Biochemist: The target is a type II secretion system protein from Enterobacteriaceae, possibly a single domain of it: MVTGMALAMVLFTSLTVHAALNQQDQLSALETAVKIYDAMLGSGAAADARWETPKQLKDISDPVIPGNKLHVLEYTVMDPANGAYQRIHVLVNVDGGVAGAEIIYAGR

The starting design is an 86-residue minibinder: SFEEAAMELLRAAIKIAYNKTQRLIKEAVEEAGGDEGVLSDKARLWVYMPPPAPGDKNLNSVKFFVIYEVAGKRLVEILRKSDLDQ

Structure prediction before any mutation:
Amino acid sequence: MVTGMALAMVLFTSLTVHAALNQQDQLSALETAVKIYDAMLGSGAAADARWETPKQLKDISDPVIPGNKLHVLEYTVMDPANGAYQRIHVLVNVDGGVAGAEIIYAGR
Amino acid sequence: SFEEAAMELLRAAIKIAYNKTQRLIKEAVEEAGGDEGVLSDKARLWVYMPPPAPGDKNLNSVKFFVIYEVAGKRLVEILRKSDLDQ
Repeated sequence: MVTGMALAMVLFTSLTVHAALNQQDQLSALETAVKIYDAMLGSGAAADARWETPKQLKDISDPVIPGNKLHVLEYTVMDPANGAYQRIHVLVNVDGGVAGAEIIYAGR
Repeated sequence: SFEEAAMELLRAAIKIAYNKTQRLIKEAVEEAGGDEGVLSDKARLWVYMPPPAPGDKNLNSVKFFVIYEVAGKRLVEILRKSDLDQ
């Protein structure tokens, strides 16, 4: 019984750390990142690009609602024709839904 | 639906803001006589759409906060649907 309670606490802790985003929001964030990349590089560019596994970064503060946080998903994507890469952050409301994006021009 | 339409506006805002960011980069390099060293800091574009008030389905109420950071300079704008339909 003690082992079962310890396992449940580990799973709960792991879900809290890793389950910050539901699957629908993860899919919406990916769709947003793809459409941003296409807007930047041209229709169809995202399909030809090399996408790294997305990372969830530390939450950032909501600029409008003090005390609220936004989830941040980082997408790093490379144009195989020239090796240039883009870093796109998709912002997701903690209670659901894509809230915006940040584009960081990494590298030269 | 309202949610789908708001997402389309967000994507339009990002496209407009991205195009402006490219112009700001080009202008910064031209002002430096073609010296791309002025871009030693990374350029950043940030677009945020605050959640609408509960029950508000008016796309004209939706706001997009846009921050441009290029060549050490920061510009902040607020875009609305009317700015995106032009």

What does the site look like?

Structural biologist: The binder's first strand pairs with the target strand running from A99 to Y105. Its first helix lies against the target helix carrying K35, I36 and M40, and a binder loop meets target V64 and I65. All structures and outcomes here are computed predictions, so experiments might show something different.

Biochemist: Each step is compared with the template, the best design so far. Binder A43, just before the first strand, touches target Y105 and shares a backbone hydrogen bond with it. Does A43P make the binder stick better?

Structural biologist: No, predicted binding stays roughly where it was. Proline loses that bond and only grazes target I103, I104 and Y105. The contacts don't explain why this costs so little. The template keeps alanine.

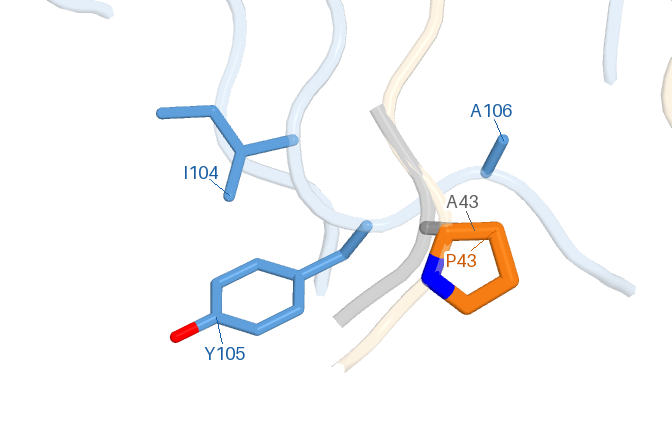
A43P beside target I104, Y105 and A106, with the old side chain gray, the new one orange and target residues blue. Each close-up shows one of several predicted models, with close polar atoms joined by dashes; the text goes by what most predictions agree on, which may be fewer bonds.

Biochemist: Binder P51, in the loop after that strand, rests on target I65. Any benefit from P51Q?

Structural biologist: None, it's a predicted liability. The variant can't be placed reliably, but flexible, polar glutamine probably sacrifices both loop rigidity and a nonpolar contact.

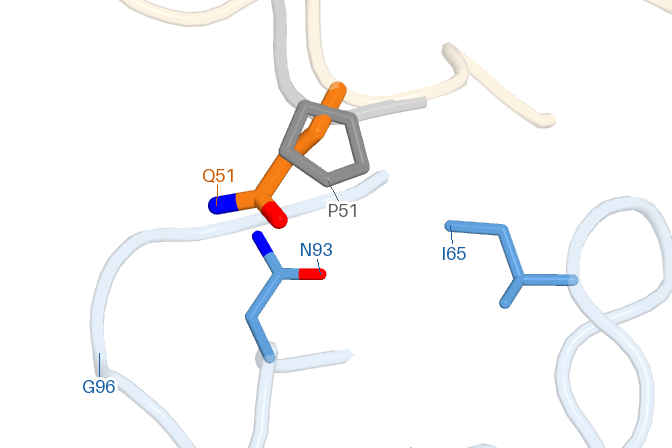
P51Q with target I65, N93 and G96.

Biochemist: L10, in the binder's first helix, lies over target G100. How would you describe the impact of L10F?

Structural biologist: Negligible in the prediction, so leucine stays. The ring reaches target T32, G100 and A101, but binder M7 leaves target V98, and binder K42 nears the like-charged target R87. Gains and losses may cancel.

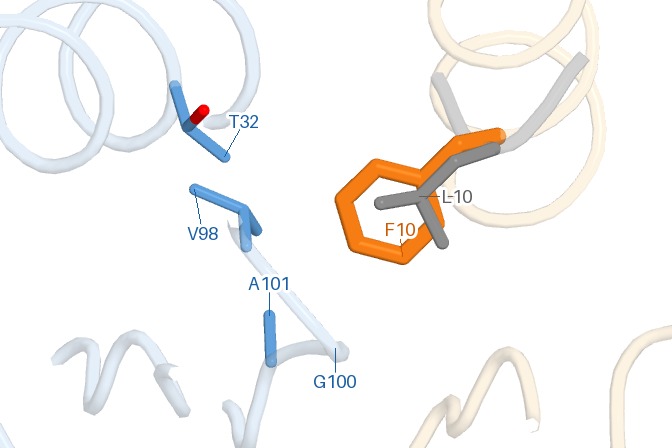
L10F with target T32, V98, G100 and A101.

Biochemist: M49, in the binder's first strand, makes a backbone hydrogen bond with target A99. Does M49P leave the target bound more firmly?

Structural biologist: No, less firmly, as modelled, and no dependable pose emerges. Proline lacks an amide hydrogen and restricts the backbone, which probably disrupts strand pairing.

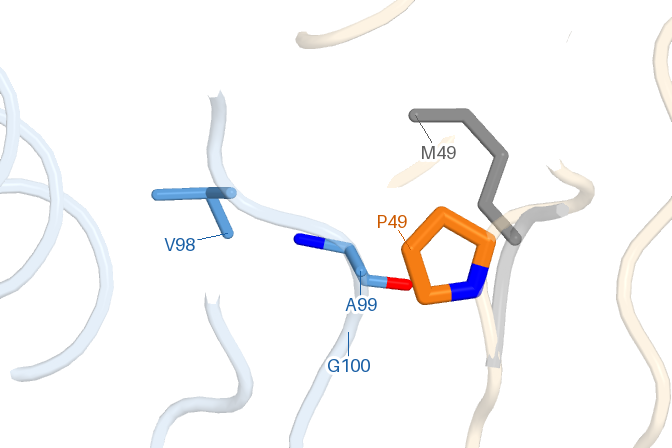
M49P laid onto the template's pose, with target V98, A99 and G100.

Biochemist: Back at binder A43, against target Y105, does A43V improve binding?

Structural biologist: No, computed binding hardly moves. Valine keeps both the backbone bond and the Y105 contact, and its extra bulk finds no new partner.

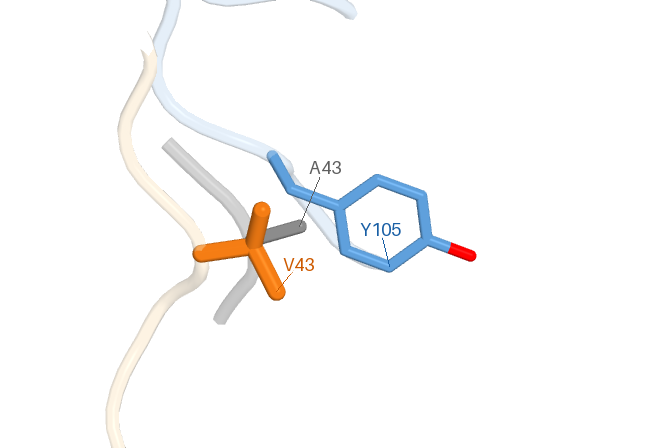
A43V beside target Y105.

Biochemist: Any benefit from M49W, where the binder's methionine pairs with target A99?

Structural biologist: No benefit or harm is predicted. Tryptophan preserves the backbone bond and spreads over target T32 and V98 through A101, while binder I14 gains target A39. However, binder M7 and L10 lose their contacts, so the ring may just take over surface already covered.

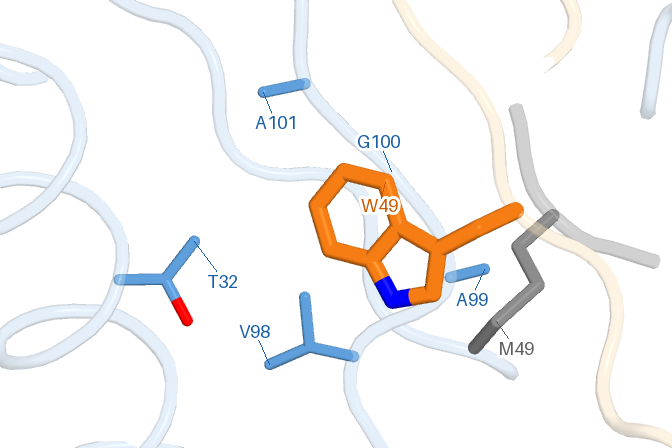
M49W with target T32, V98, A99, G100 and A101.

Biochemist: I14, on the binder's first helix, touches target I36. What is the impact of I14V?

Structural biologist: Most likely negligible, by the prediction. Valine still reaches I36, so the missing carbon seems dispensable.

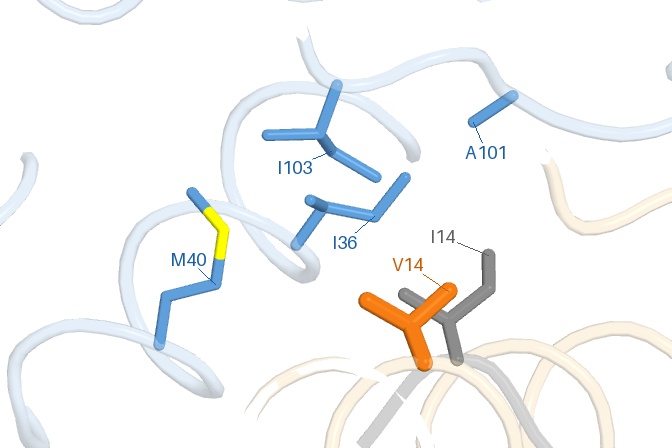
I14V with target I36, M40, A101 and I103.

Biochemist: The binder's loop residue P50 sits against target V64. Does P50M hold the target more firmly?

Structural biologist: No, the expected hold is far weaker. The pose is uncertain, but proline may shape the loop to fit V64 in a way that flexible methionine cannot, despite being nonpolar.

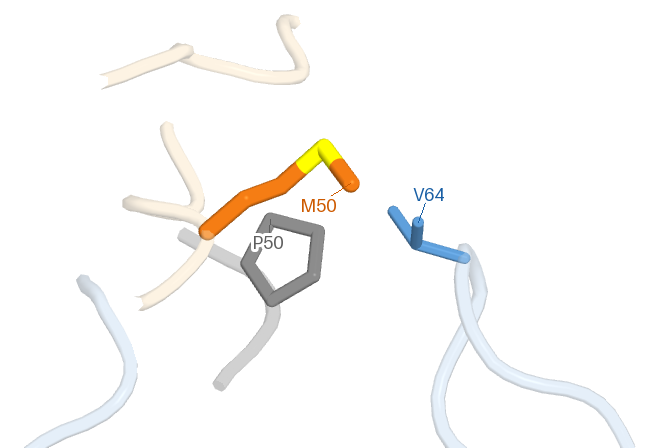
P50M beside target V64.

Biochemist: Does A43M, lengthening the binder side chain that touches target Y105, make it stick better?

Structural biologist: No, modelled binding is about the same. Methionine keeps alanine's interactions and also reaches target R108, apparently to little effect. The starting design remains the template.

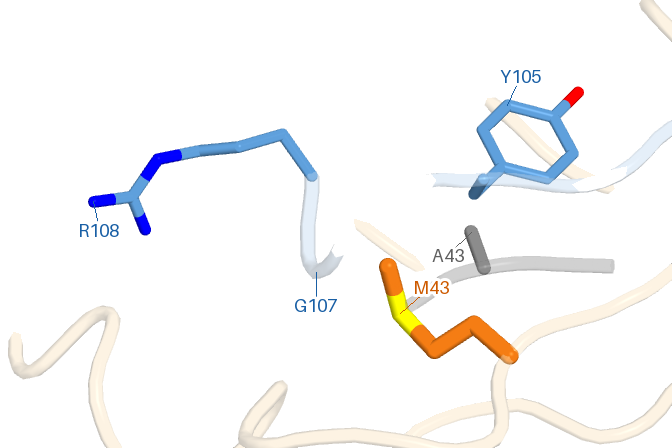
A43M with target Y105, G107 and R108.

Biochemist: W46, in the binder's first strand, contacts target P63, L91 and E102. Any benefit from W46R?

Structural biologist: Yes, a predicted benefit, and it enters the template. Arginine gives up P63, still touches L91 and E102, and forms a salt bridge with E102 as binder R44 loses its own. Position 46 may be the better place from which to meet that negative charge.

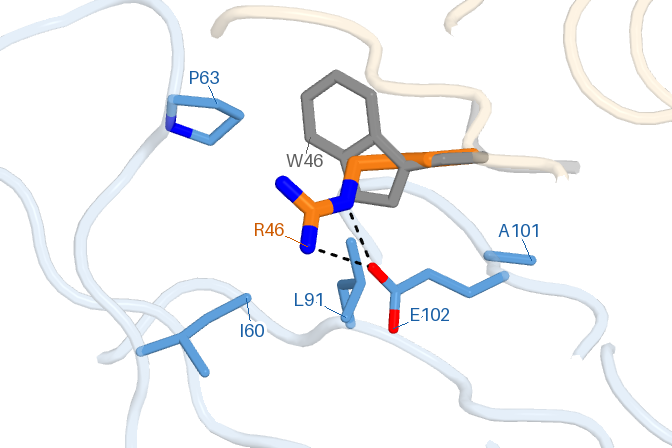
W46R with target I60, P63, L91, A101 and E102.

Biochemist: On the same strand, binder R44 still leans on target I104. How would you describe the impact of R44A?

Structural biologist: Negative, according to the prediction, so arginine stays. Alanine scarcely reaches target I103 and I104. Binder Y18 and T21 also lose target Y105, and binder M7 loses target V98. The long side chain probably helps seat the binder even without its salt bridge.

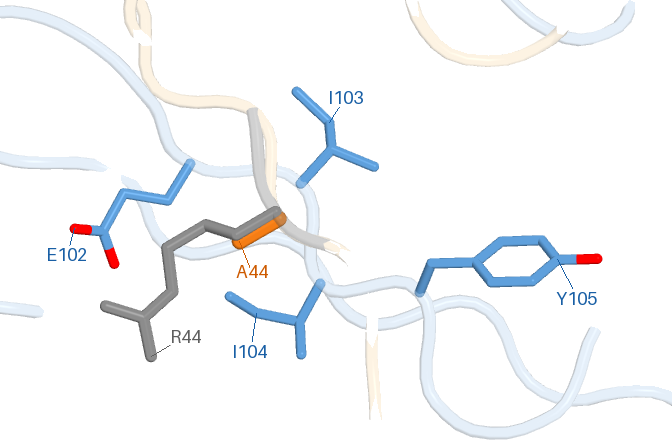
R44A with target E102, I103, I104 and Y105.

Biochemist: Does L10V, shortening the binder's leucine over target G100, give a firmer hold?

Structural biologist: No, a far weaker one is predicted, with no trustworthy pose. Glycine has no side chain, so the binder must supply the reach, and valine probably falls short. It also suits helices less well.

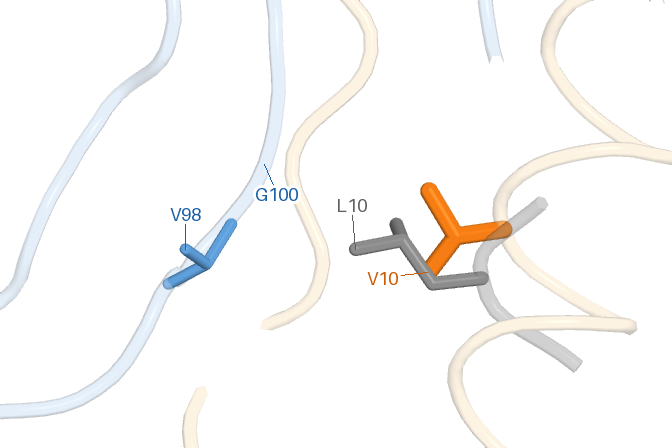
L10V with target V98 and G100.

Biochemist: R11, in the binder's first helix, lies against target K35, another positive residue. Does R11F make the binder stick better?

Structural biologist: Yes, it improves predicted binding, and the template now carries R11F/W46R. Phenylalanine touches target T32 and K35. It likely relieves charge repulsion while covering the lysine's hydrocarbon stem.

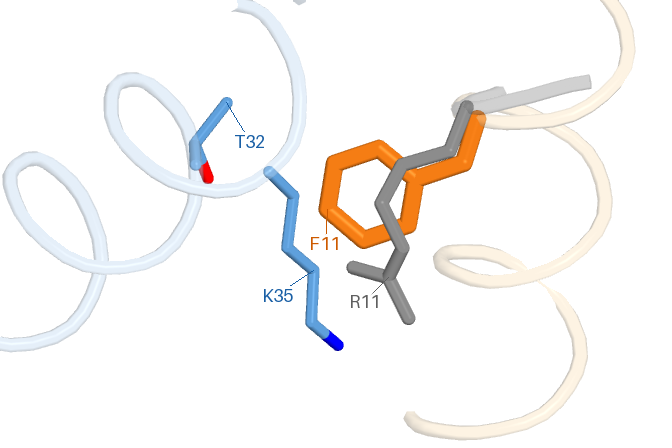
R11F with target T32 and K35.

Biochemist: In this template, binder A43 still touches and bonds to target Y105. Any benefit from A43P here?

Structural biologist: Neither benefit nor harm, as computed. Proline again loses the bond and just brushes target I103 through Y105, suggesting that this end of the pairing is forgiving.

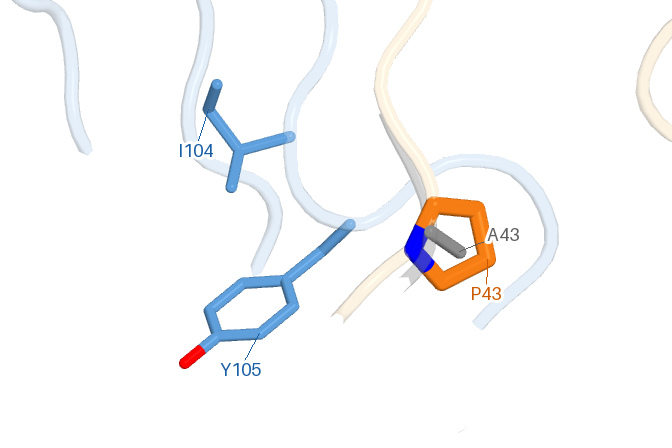
A43P with target I104 and Y105.

Biochemist: Binder L10 still covers target G100. What is the impact of L10F on this template?

Structural biologist: Positive, the prediction says, and it is carried forward. The ring contacts target I36, V98 and G100. Binder F11 gains target I36, binder I14 shifts from I36 to target M40, and binder K15 meets target A39. Meanwhile, binder R46 loses target L91, and binder Y48 loses its hydrogen bond to target D62.

The same substitution was neutral before R11F/W46R, so context matters. The adjacent rings may settle the helix together, though no variant separates the influence of F11 from that of R46.

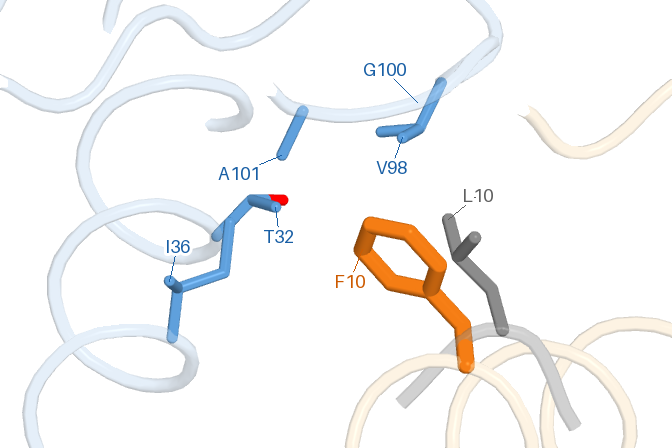
L10F with target T32, I36, V98, G100 and A101.

Biochemist: With both rings present, and binder A43 still bonded to target Y105, does A43P hold the target more firmly?

Structural biologist: No, about as firmly, as modelled. This time proline keeps the Y105 contact and a backbone bond, presumably through its carbonyl. Alanine stays.

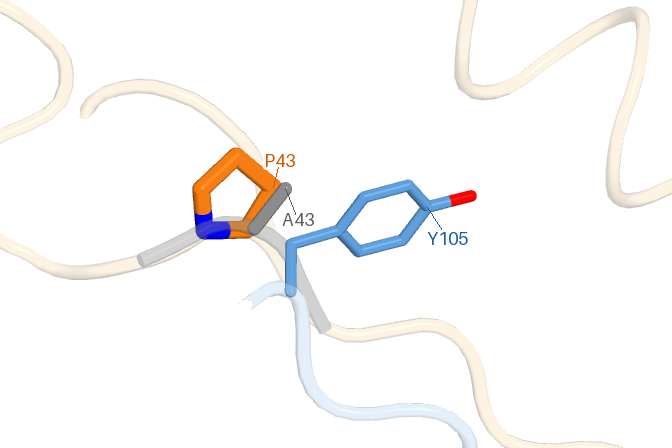
A43P beside target Y105.

Biochemist: Which design ranks best overall?

Structural biologist: The one carrying L10F/R11F/W46R, which has a confidently modelled interface and is predicted to bind far better than the start: SFEEAAMELFFAAIKIAYNKTQRLIKEAVEEAGGDEGVLSDKARLRVYMPPPAPGDKNLNSVKFFVIYEVAGKRLVEILRKSDLDQ

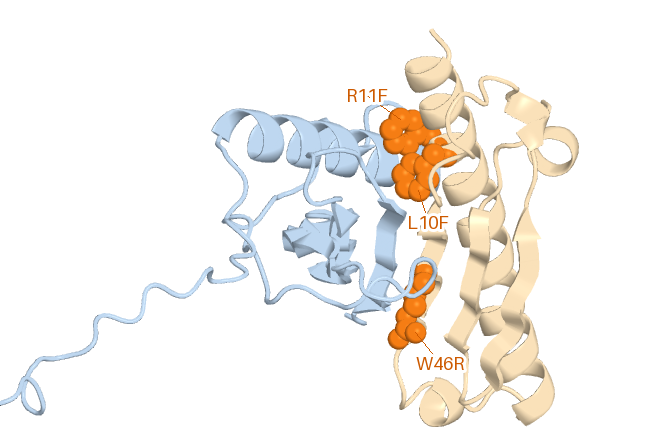
The whole final complex, with the target pale blue, the binder pale orange and the L10F/R11F/W46R side chains as orange spheres.

Biochemist: So what does this target want from a binder?

Structural biologist: The predictions favor a paired strand, with binder positions 43, 45, 47 and 49 bonding through the backbone to target Y105, I103, A101 and A99. They prefer a long side chain at 44, over target I104, and arginine at 46, beside target E102, although the best design shows contact there without a clear salt bridge.

On the binder's helix, they favor phenylalanines together at 10 and 11, covering target G100, V98, I36, T32 and K35, while binder I14 and Y18 lie against target M40. Prolines at 50 and 51 suit target V64 and I65.

Binder position 43 accepts alanine, valine, methionine or proline, 14 accepts valine, and 49 accepts tryptophan, all without gain. The predictions argue against shortening 10 or 44, placing a positive charge beside target K35, putting proline at 49, or replacing the loop prolines at 50 and 51.